The target was ferredoxin:thioredoxin reductase.

Target sequence: MSWYERLKKNAEKNAEKNHMSLCPDSEQLDSLIKGLVENRERYGYPSCPCRVSSGILENDKDIICPCDYRTPDVEEYGMCYCALYVHKDVHEGKSPLEPIPERRPYEKQLGSLGFE

Starting binder: QLTKKEKKLKKKKKIVKKFFKKLFDQFKFNSFFYKAFNKNLSGGSPATKFFMAQILQAMIDVFKKVLN

This is the structural model for those sequences.
Amino acid sequence: MSWYERLKKNAEKNAEKNHMSLCPDSEQLDSLIKGLVENRERYGYPSCPCRVSSGILENDKDIICPCDYRTPDVEEYGMCYCALYVHKDVHEGKSPLEPIPERRPYEKQLGSLGFE
Amino acid sequence: QLTKKEKKLKKKKKIVKKFFKKLFDQFKFNSFFYKAFNKNLSGGSPATKFFMAQILQAMIDVFKKVLN
């Protein structure tokens, strides 16, 4: 089983367990899973494809998918930052798939660059 | 010889440049986003538009917070 299939199955299981759905746009879903595979290959862990990864595991723990911000973002905006995980209303087309603000603290974004 | 104001601005520009470089390194050579972007140049697919909006939002947020 490829890492694409492993990460996609893990995302499906995690979404079901947490009463969420996956991105309803098949092209975006495919791109996000491939982004997780690439990050895993590049850094050794599947960090968020839509965020800057430092390449230092200790600094990136909050953005390893599923990230620390997913649940509050799905609750507040209907989707996580990259939209891999979405509220069922977004999955069913009842609410739009739209970009959301970054919940990750500014200090952690700079910490990923080594500018503490 | 740089003034205090010029040193502070140069450091801020370096931070912004480093952040944008890391951001682009992760996204511009992700083969799937790059192919989707090229395939839909005149209007882009919904996925491409969403992804570009998140990149732009991240760049604006860093730009505002670092350069203020």

All structures and binding effects described here were predicted by computation, not measured at the bench.

The first mutant carried F50I, and its predicted affinity came out behind that of the starting design. Position 50 lay in the binder's third helix. Neither version could be placed on the target with confidence, so no contacts explained the difference. The starting design remained the incumbent, the best design so far.

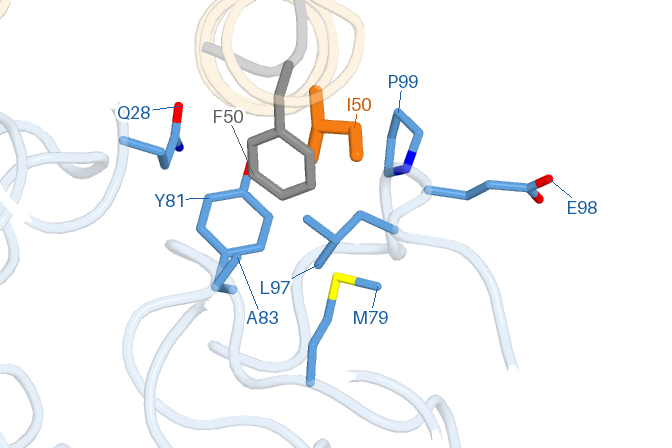
F50I near target M79, Y81, L97 and P99, with the old side chain in gray, the new one in orange and target residues in blue. Throughout, dashed lines are the polar contacts of just the one model drawn; some don't hold up in repeat predictions, and the text doesn't count them.

Predicted binding with K22L, F33M and Q54S worsened. These substitutions fell in helices 1, 2 and 3 respectively. Like the incumbent, the mutant had no reliable binding mode, and the loss could not be assigned to any one change. All three were dropped.

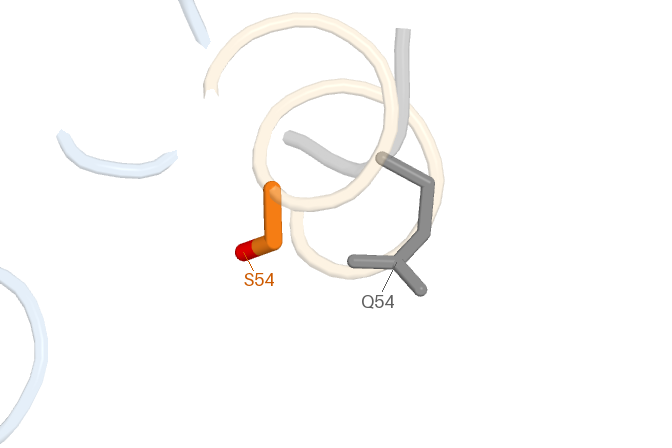
Q54S, with the earlier binder overlaid on the mutant's pose and no target residue near enough to draw.

Due to A47F, the modelled interaction was reinforced. With alanine at this helix 3 position the binder had lacked a settled placement, whereas F47 lay against target C23, P24, D25, Q28, A83 and L97. The large ring probably anchored the binder by covering a partly nonpolar patch that a methyl group could not span. This mutant became the incumbent.

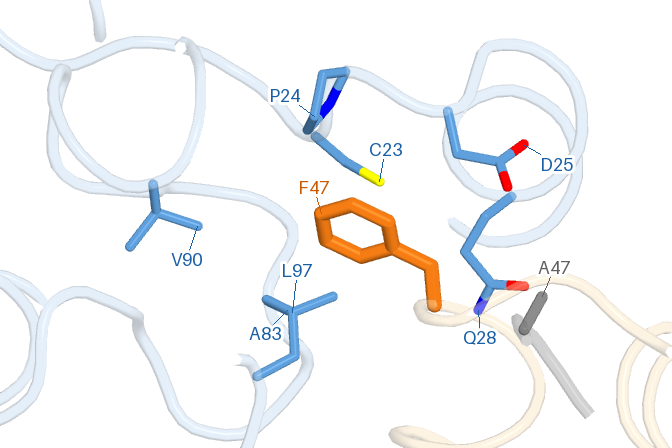
A47F among target C23, P24, D25, Q28, A83 and L97.

In the predictions, F19L with K22Y appeared to compromise binding severely. In the incumbent's helix 1, F19 and K22 had both rested on target V52 and L113, and K22 had hydrogen-bonded to the backbone of target S112. The mutant could no longer be placed reliably. Either the smaller side chain at 19 or the loss of the flexible lysine might have been responsible, and neither was kept.

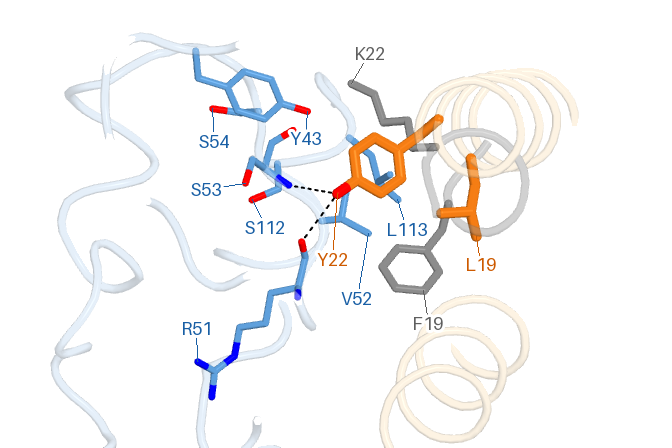
F19L and K22Y near target V52, S112 and L113.

Q54Y was assessed, and the binder was predicted to underperform the incumbent by a wide margin. Q54, in helix 3, had hydrogen-bonded to the target backbone at Y81 and I100 while contacting target Y81 and P99. With tyrosine, no dependable pose remained. A bulky, rigid ring presumably could not reproduce the amide's bonding geometry, and Q54 stayed.

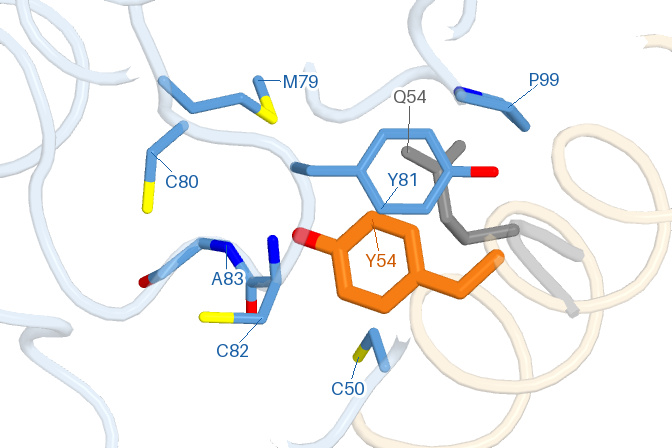
Q54Y, with the mutant overlaid on the earlier design's pose, near target M79, Y81 and P99.

With A58N and K65Y in place, the target was predicted to be engaged better than by the incumbent. Both lay in helix 3. A58 had only grazed target Y81, whereas N58 hydrogen-bonded to target Q109. Y65 kept the lysine's contact with target Y106, added target L110 and hydrogen-bonded to target E107. Binder F32 and F33 also gained packing, although helix 1 lost some contacts. Either substitution could have supplied the benefit, and both were carried forward.

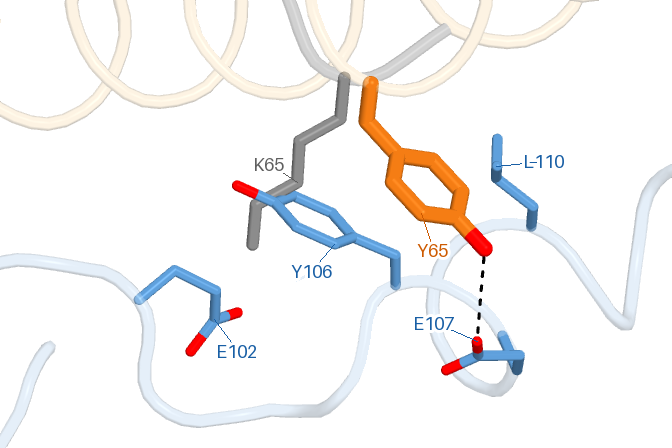
K65Y beside target E102, Y106, E107 and L110.

F50I was tried again on this incumbent, and its computed affinity came out ahead. Isoleucine lay against target L97, E98 and P99, just as phenylalanine had, while binder N58 gained a contact with target E102. The compact, branched side chain may have let helix 3 settle more closely. The substitution was kept. It had hurt the starting design, so its value apparently depended on the rest of the interface.

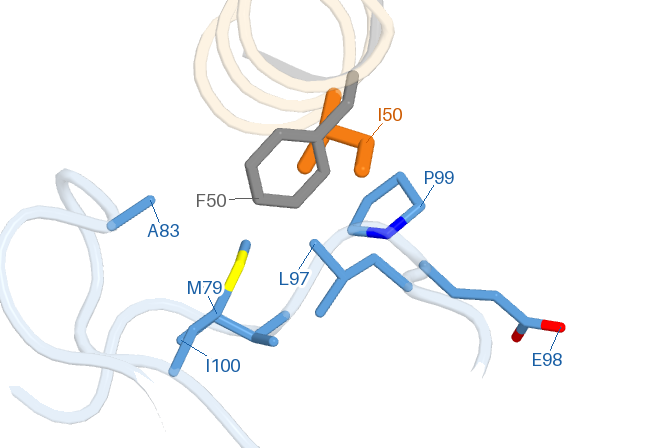
F50I beside target L97, E98 and P99.

Predicted binding with L23S and I55Q held about level. In helix 1, S23 gave up most of the leucine's contact with target V52. In helix 3, I55 had only brushed target C50 and Y81, whereas Q55 hydrogen-bonded to the C50 backbone. Binder K22 and Q26 gained hydrogen bonds too. Gains and losses may have cancelled, or each may have mattered little. The incumbent stood.

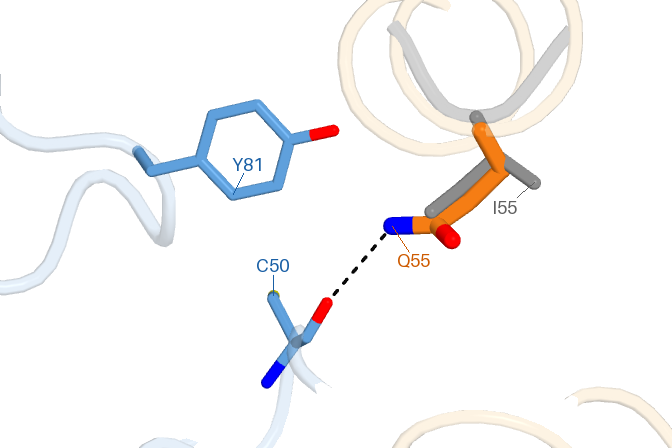
I55Q near target C50 and Y81.

A53F left the modelled interaction essentially undisturbed. Alanine and phenylalanine at this helix 3 position both touched only target P99, and binder F19 lost its contact with target L113. The larger ring found no additional partner, which probably explained the lack of benefit. A53 was retained.

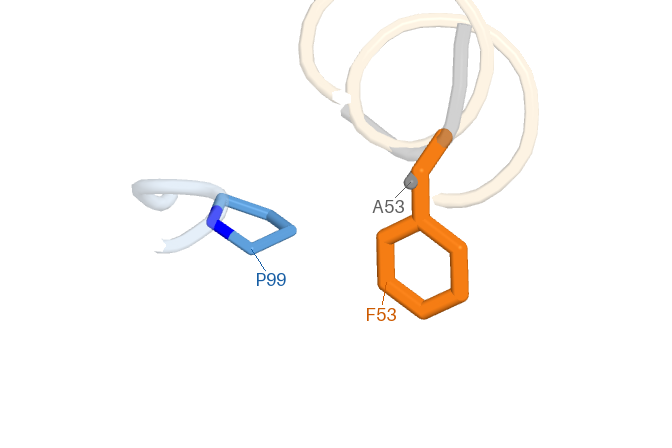
A53F beside target P99.

In the predictions, K11R, F33D and V62F together appeared to compromise binding badly. R11, in helix 1, just reached target F115, where lysine had made no lasting contact. D33, in helix 2, lost the phenylalanine's packing on target C50. In helix 3, F62 exchanged the valine's contact with target Y106 for target Q109, L110 and L113. Replacing a packed ring with a charge was a plausible cause, as was extra bulk at 62, but neither was isolated. The set was discarded.

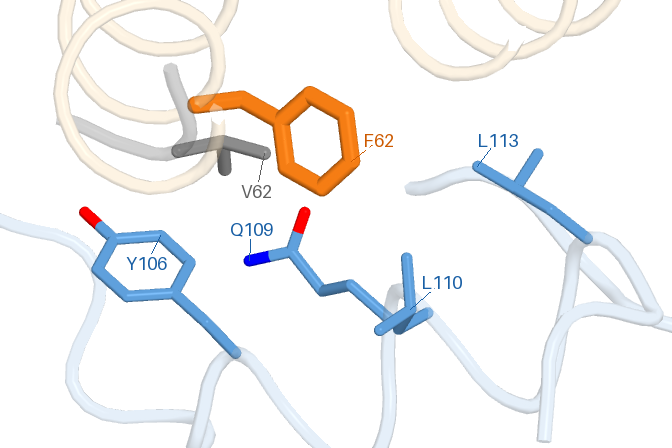
V62F among target Y106, Q109, L110 and L113.

I15V, Q26W and F47S were assessed together, and the binder was predicted to underperform the incumbent. In helix 1, V15 met target F115 instead of skimming L110 and L113. W26 kept the glutamine's hydrogen bond to the target R51 backbone and added packing on target C50, R51 and V52. S47 hydrogen-bonded to target D25 and Q28 but lost target C23, P24, A83 and L97. The new contacts may not have repaid the loss of the F47 ring, and none of the substitutions was kept.

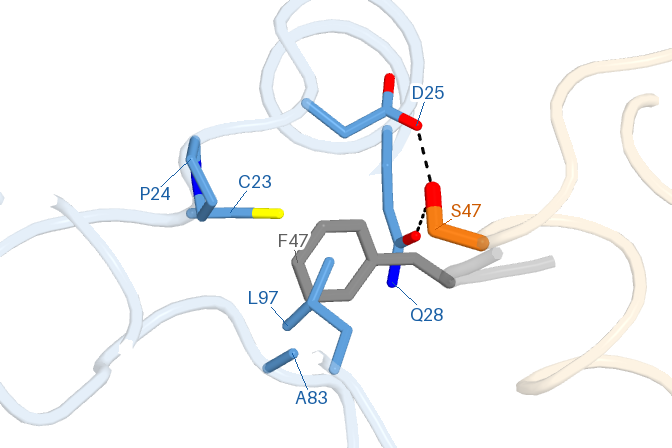
F47S with target C23, P24, D25, Q28, A83 and L97.

With I50L and Y65M in place, predicted engagement of the target was far worse than with the incumbent. L50 retained the isoleucine's partners and added target M79. M65 still touched target Y106 but lost target L110 and the hydrogen bond to E107. Binder F19 and F32 also lost packing. Removing the tyrosine offered the more visible explanation, though leucine's different shape could have contributed. The incumbent was unchanged.

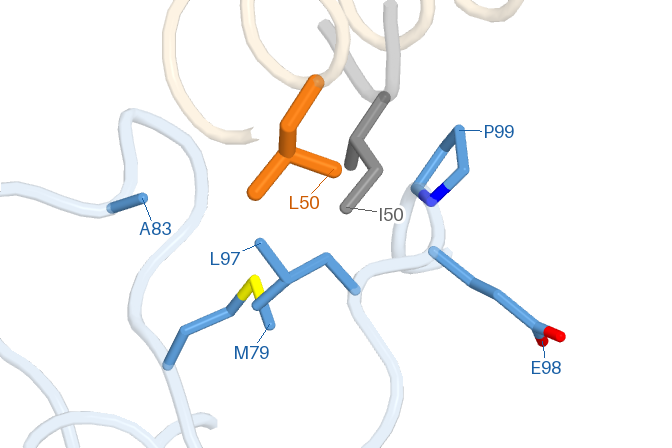
I50L near target M79, L97, E98 and P99.

The computed affinity of the mutant carrying I15L, F47M and Y65W came out behind the incumbent's. L15 sat more firmly on target L110 and L113 than isoleucine had. M47 retained target D25, Q28 and L97 but no longer reached C23, P24 or A83. W65 covered target Y106, E107 and L110 without the tyrosine's hydrogen bond. Losses at 47 or 65 probably outweighed any gain at 15, and all three were dropped.

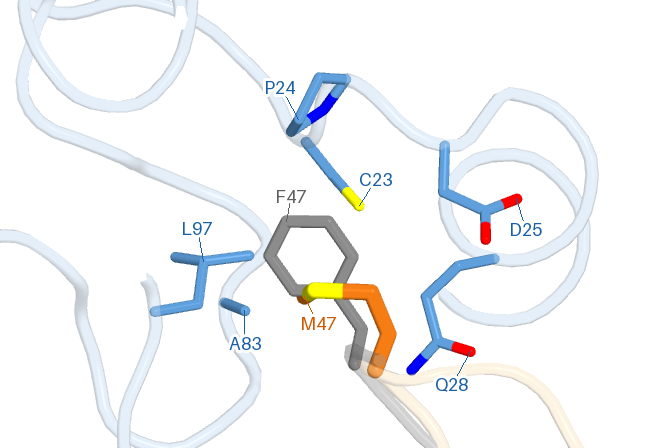
F47M among target C23, P24, D25, Q28, A83 and L97.

Modelled binding with F29M and A53S held roughly steady. F29, in helix 1, had made only glancing contact with target R42, and M29 was similarly loose against target E38 and R42. S53 touched target P99 as alanine had. Together with A53F, this suggested that position 53 was tolerant. Neither substitution was adopted.

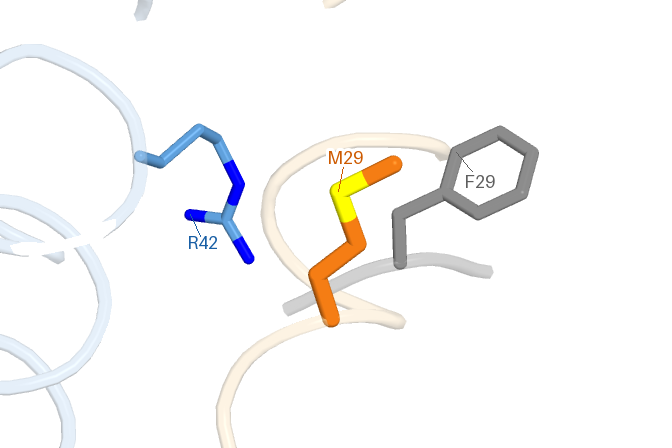
F29M near target R42.

Due to Q26N and N40S, the predicted interaction was reinforced. The shorter N26 lost the hydrogen bond to the target R51 backbone and only skimmed target R51 and V52. Position 40, in helix 2, had no stable target contact before or after. Binder F33 gained packing on target R51, while binder F19 and N58 lost some. These contacts did not readily explain the improvement, but both substitutions joined the incumbent.

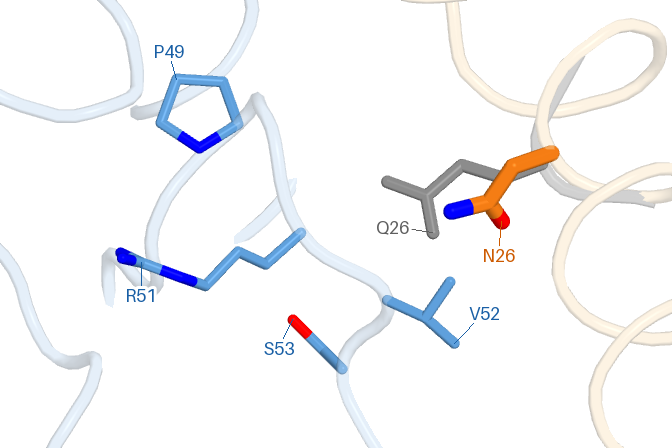
Q26N near target P49, R51, V52 and S53.

In the predictions, F29Q, N30S and K35D together appeared to boost binding. Q29 kept the hydrogen bond from its backbone to target R42 and added one from its side chain, as an amide oxygen can with arginine. S30, in a loop, remained marginal to the interface, and D35, in helix 2, lost the lysine's faint contact with target S31. Binder N26 and N58 gained packing on target V52 and E102 respectively. The new hydrogen bond was a plausible contributor, though it was not isolated. All three were carried forward.

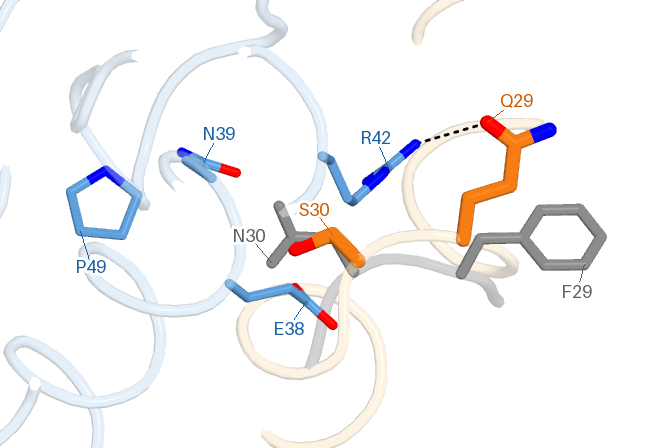
F29Q and N30S near target E38, N39, R42 and P49.

Q54S was assessed alone, and the binder was predicted to fall far short of the incumbent. Serine preserved the hydrogen bond from its own backbone to target Y81, packing on that residue, and the bond to the target I100 backbone. It lost the side-chain bond to the target Y81 backbone and the packing on target P99 and I100. New hydrogen bonds from binder S45 and T48 did not compensate. Since tyrosine had also fared badly, the site seemed to need glutamine's combination of reach and slender amide. Q54 was retained.

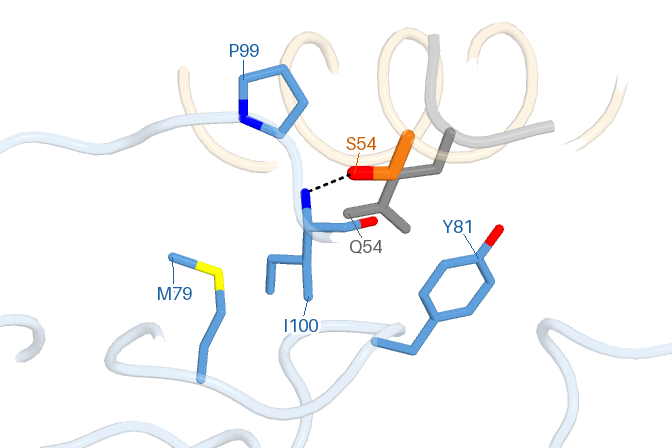
Q54S with target M79, Y81, P99 and I100.

The best design overall carried Q26N, F29Q, N30S, K35D, N40S, A47F, F50I, A58N and K65Y. It was predicted to bind far better than the starting design, with a confidently modelled interface.

Final binder: QLTKKEKKLKKKKKIVKKFFKKLFDNFKQSSFFYDAFNKSLSGGSPFTKIFMAQILQNMIDVFKYVLN

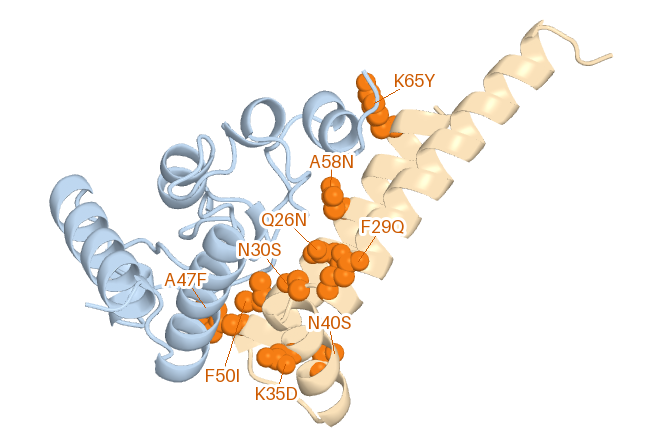
The whole final complex, with the target in pale blue, the binder in pale orange and side chains that differ from the start as orange spheres.

The predictions favored a binder anchored through helix 3. Single substitutions gave the clearest evidence: phenylalanine at 47 for the patch around target P24, A83 and L97, glutamine at 54 for the target backbone at Y81 and I100, and, once the pose was established, isoleucine at 50 against target L97 to P99. Grouped substitutions supported tyrosine at 65 for target Y106, E107 and L110, and amides at 58 and 29 for target Q109 and R42. Binder F19 and K22 added packing around target L113, as did binder F32 and F33 around target C50.

The predictions disfavored both a ring and a short side chain at binder position 54. They also disfavored combinations that replaced F47 or Y65, changed F19 and K22, or paired a charge at 33 with bulk at 62. Extra contacts alone did not ensure a gain, and the favored designs kept their aromatic anchors while placing polar side chains within reach of specific partners.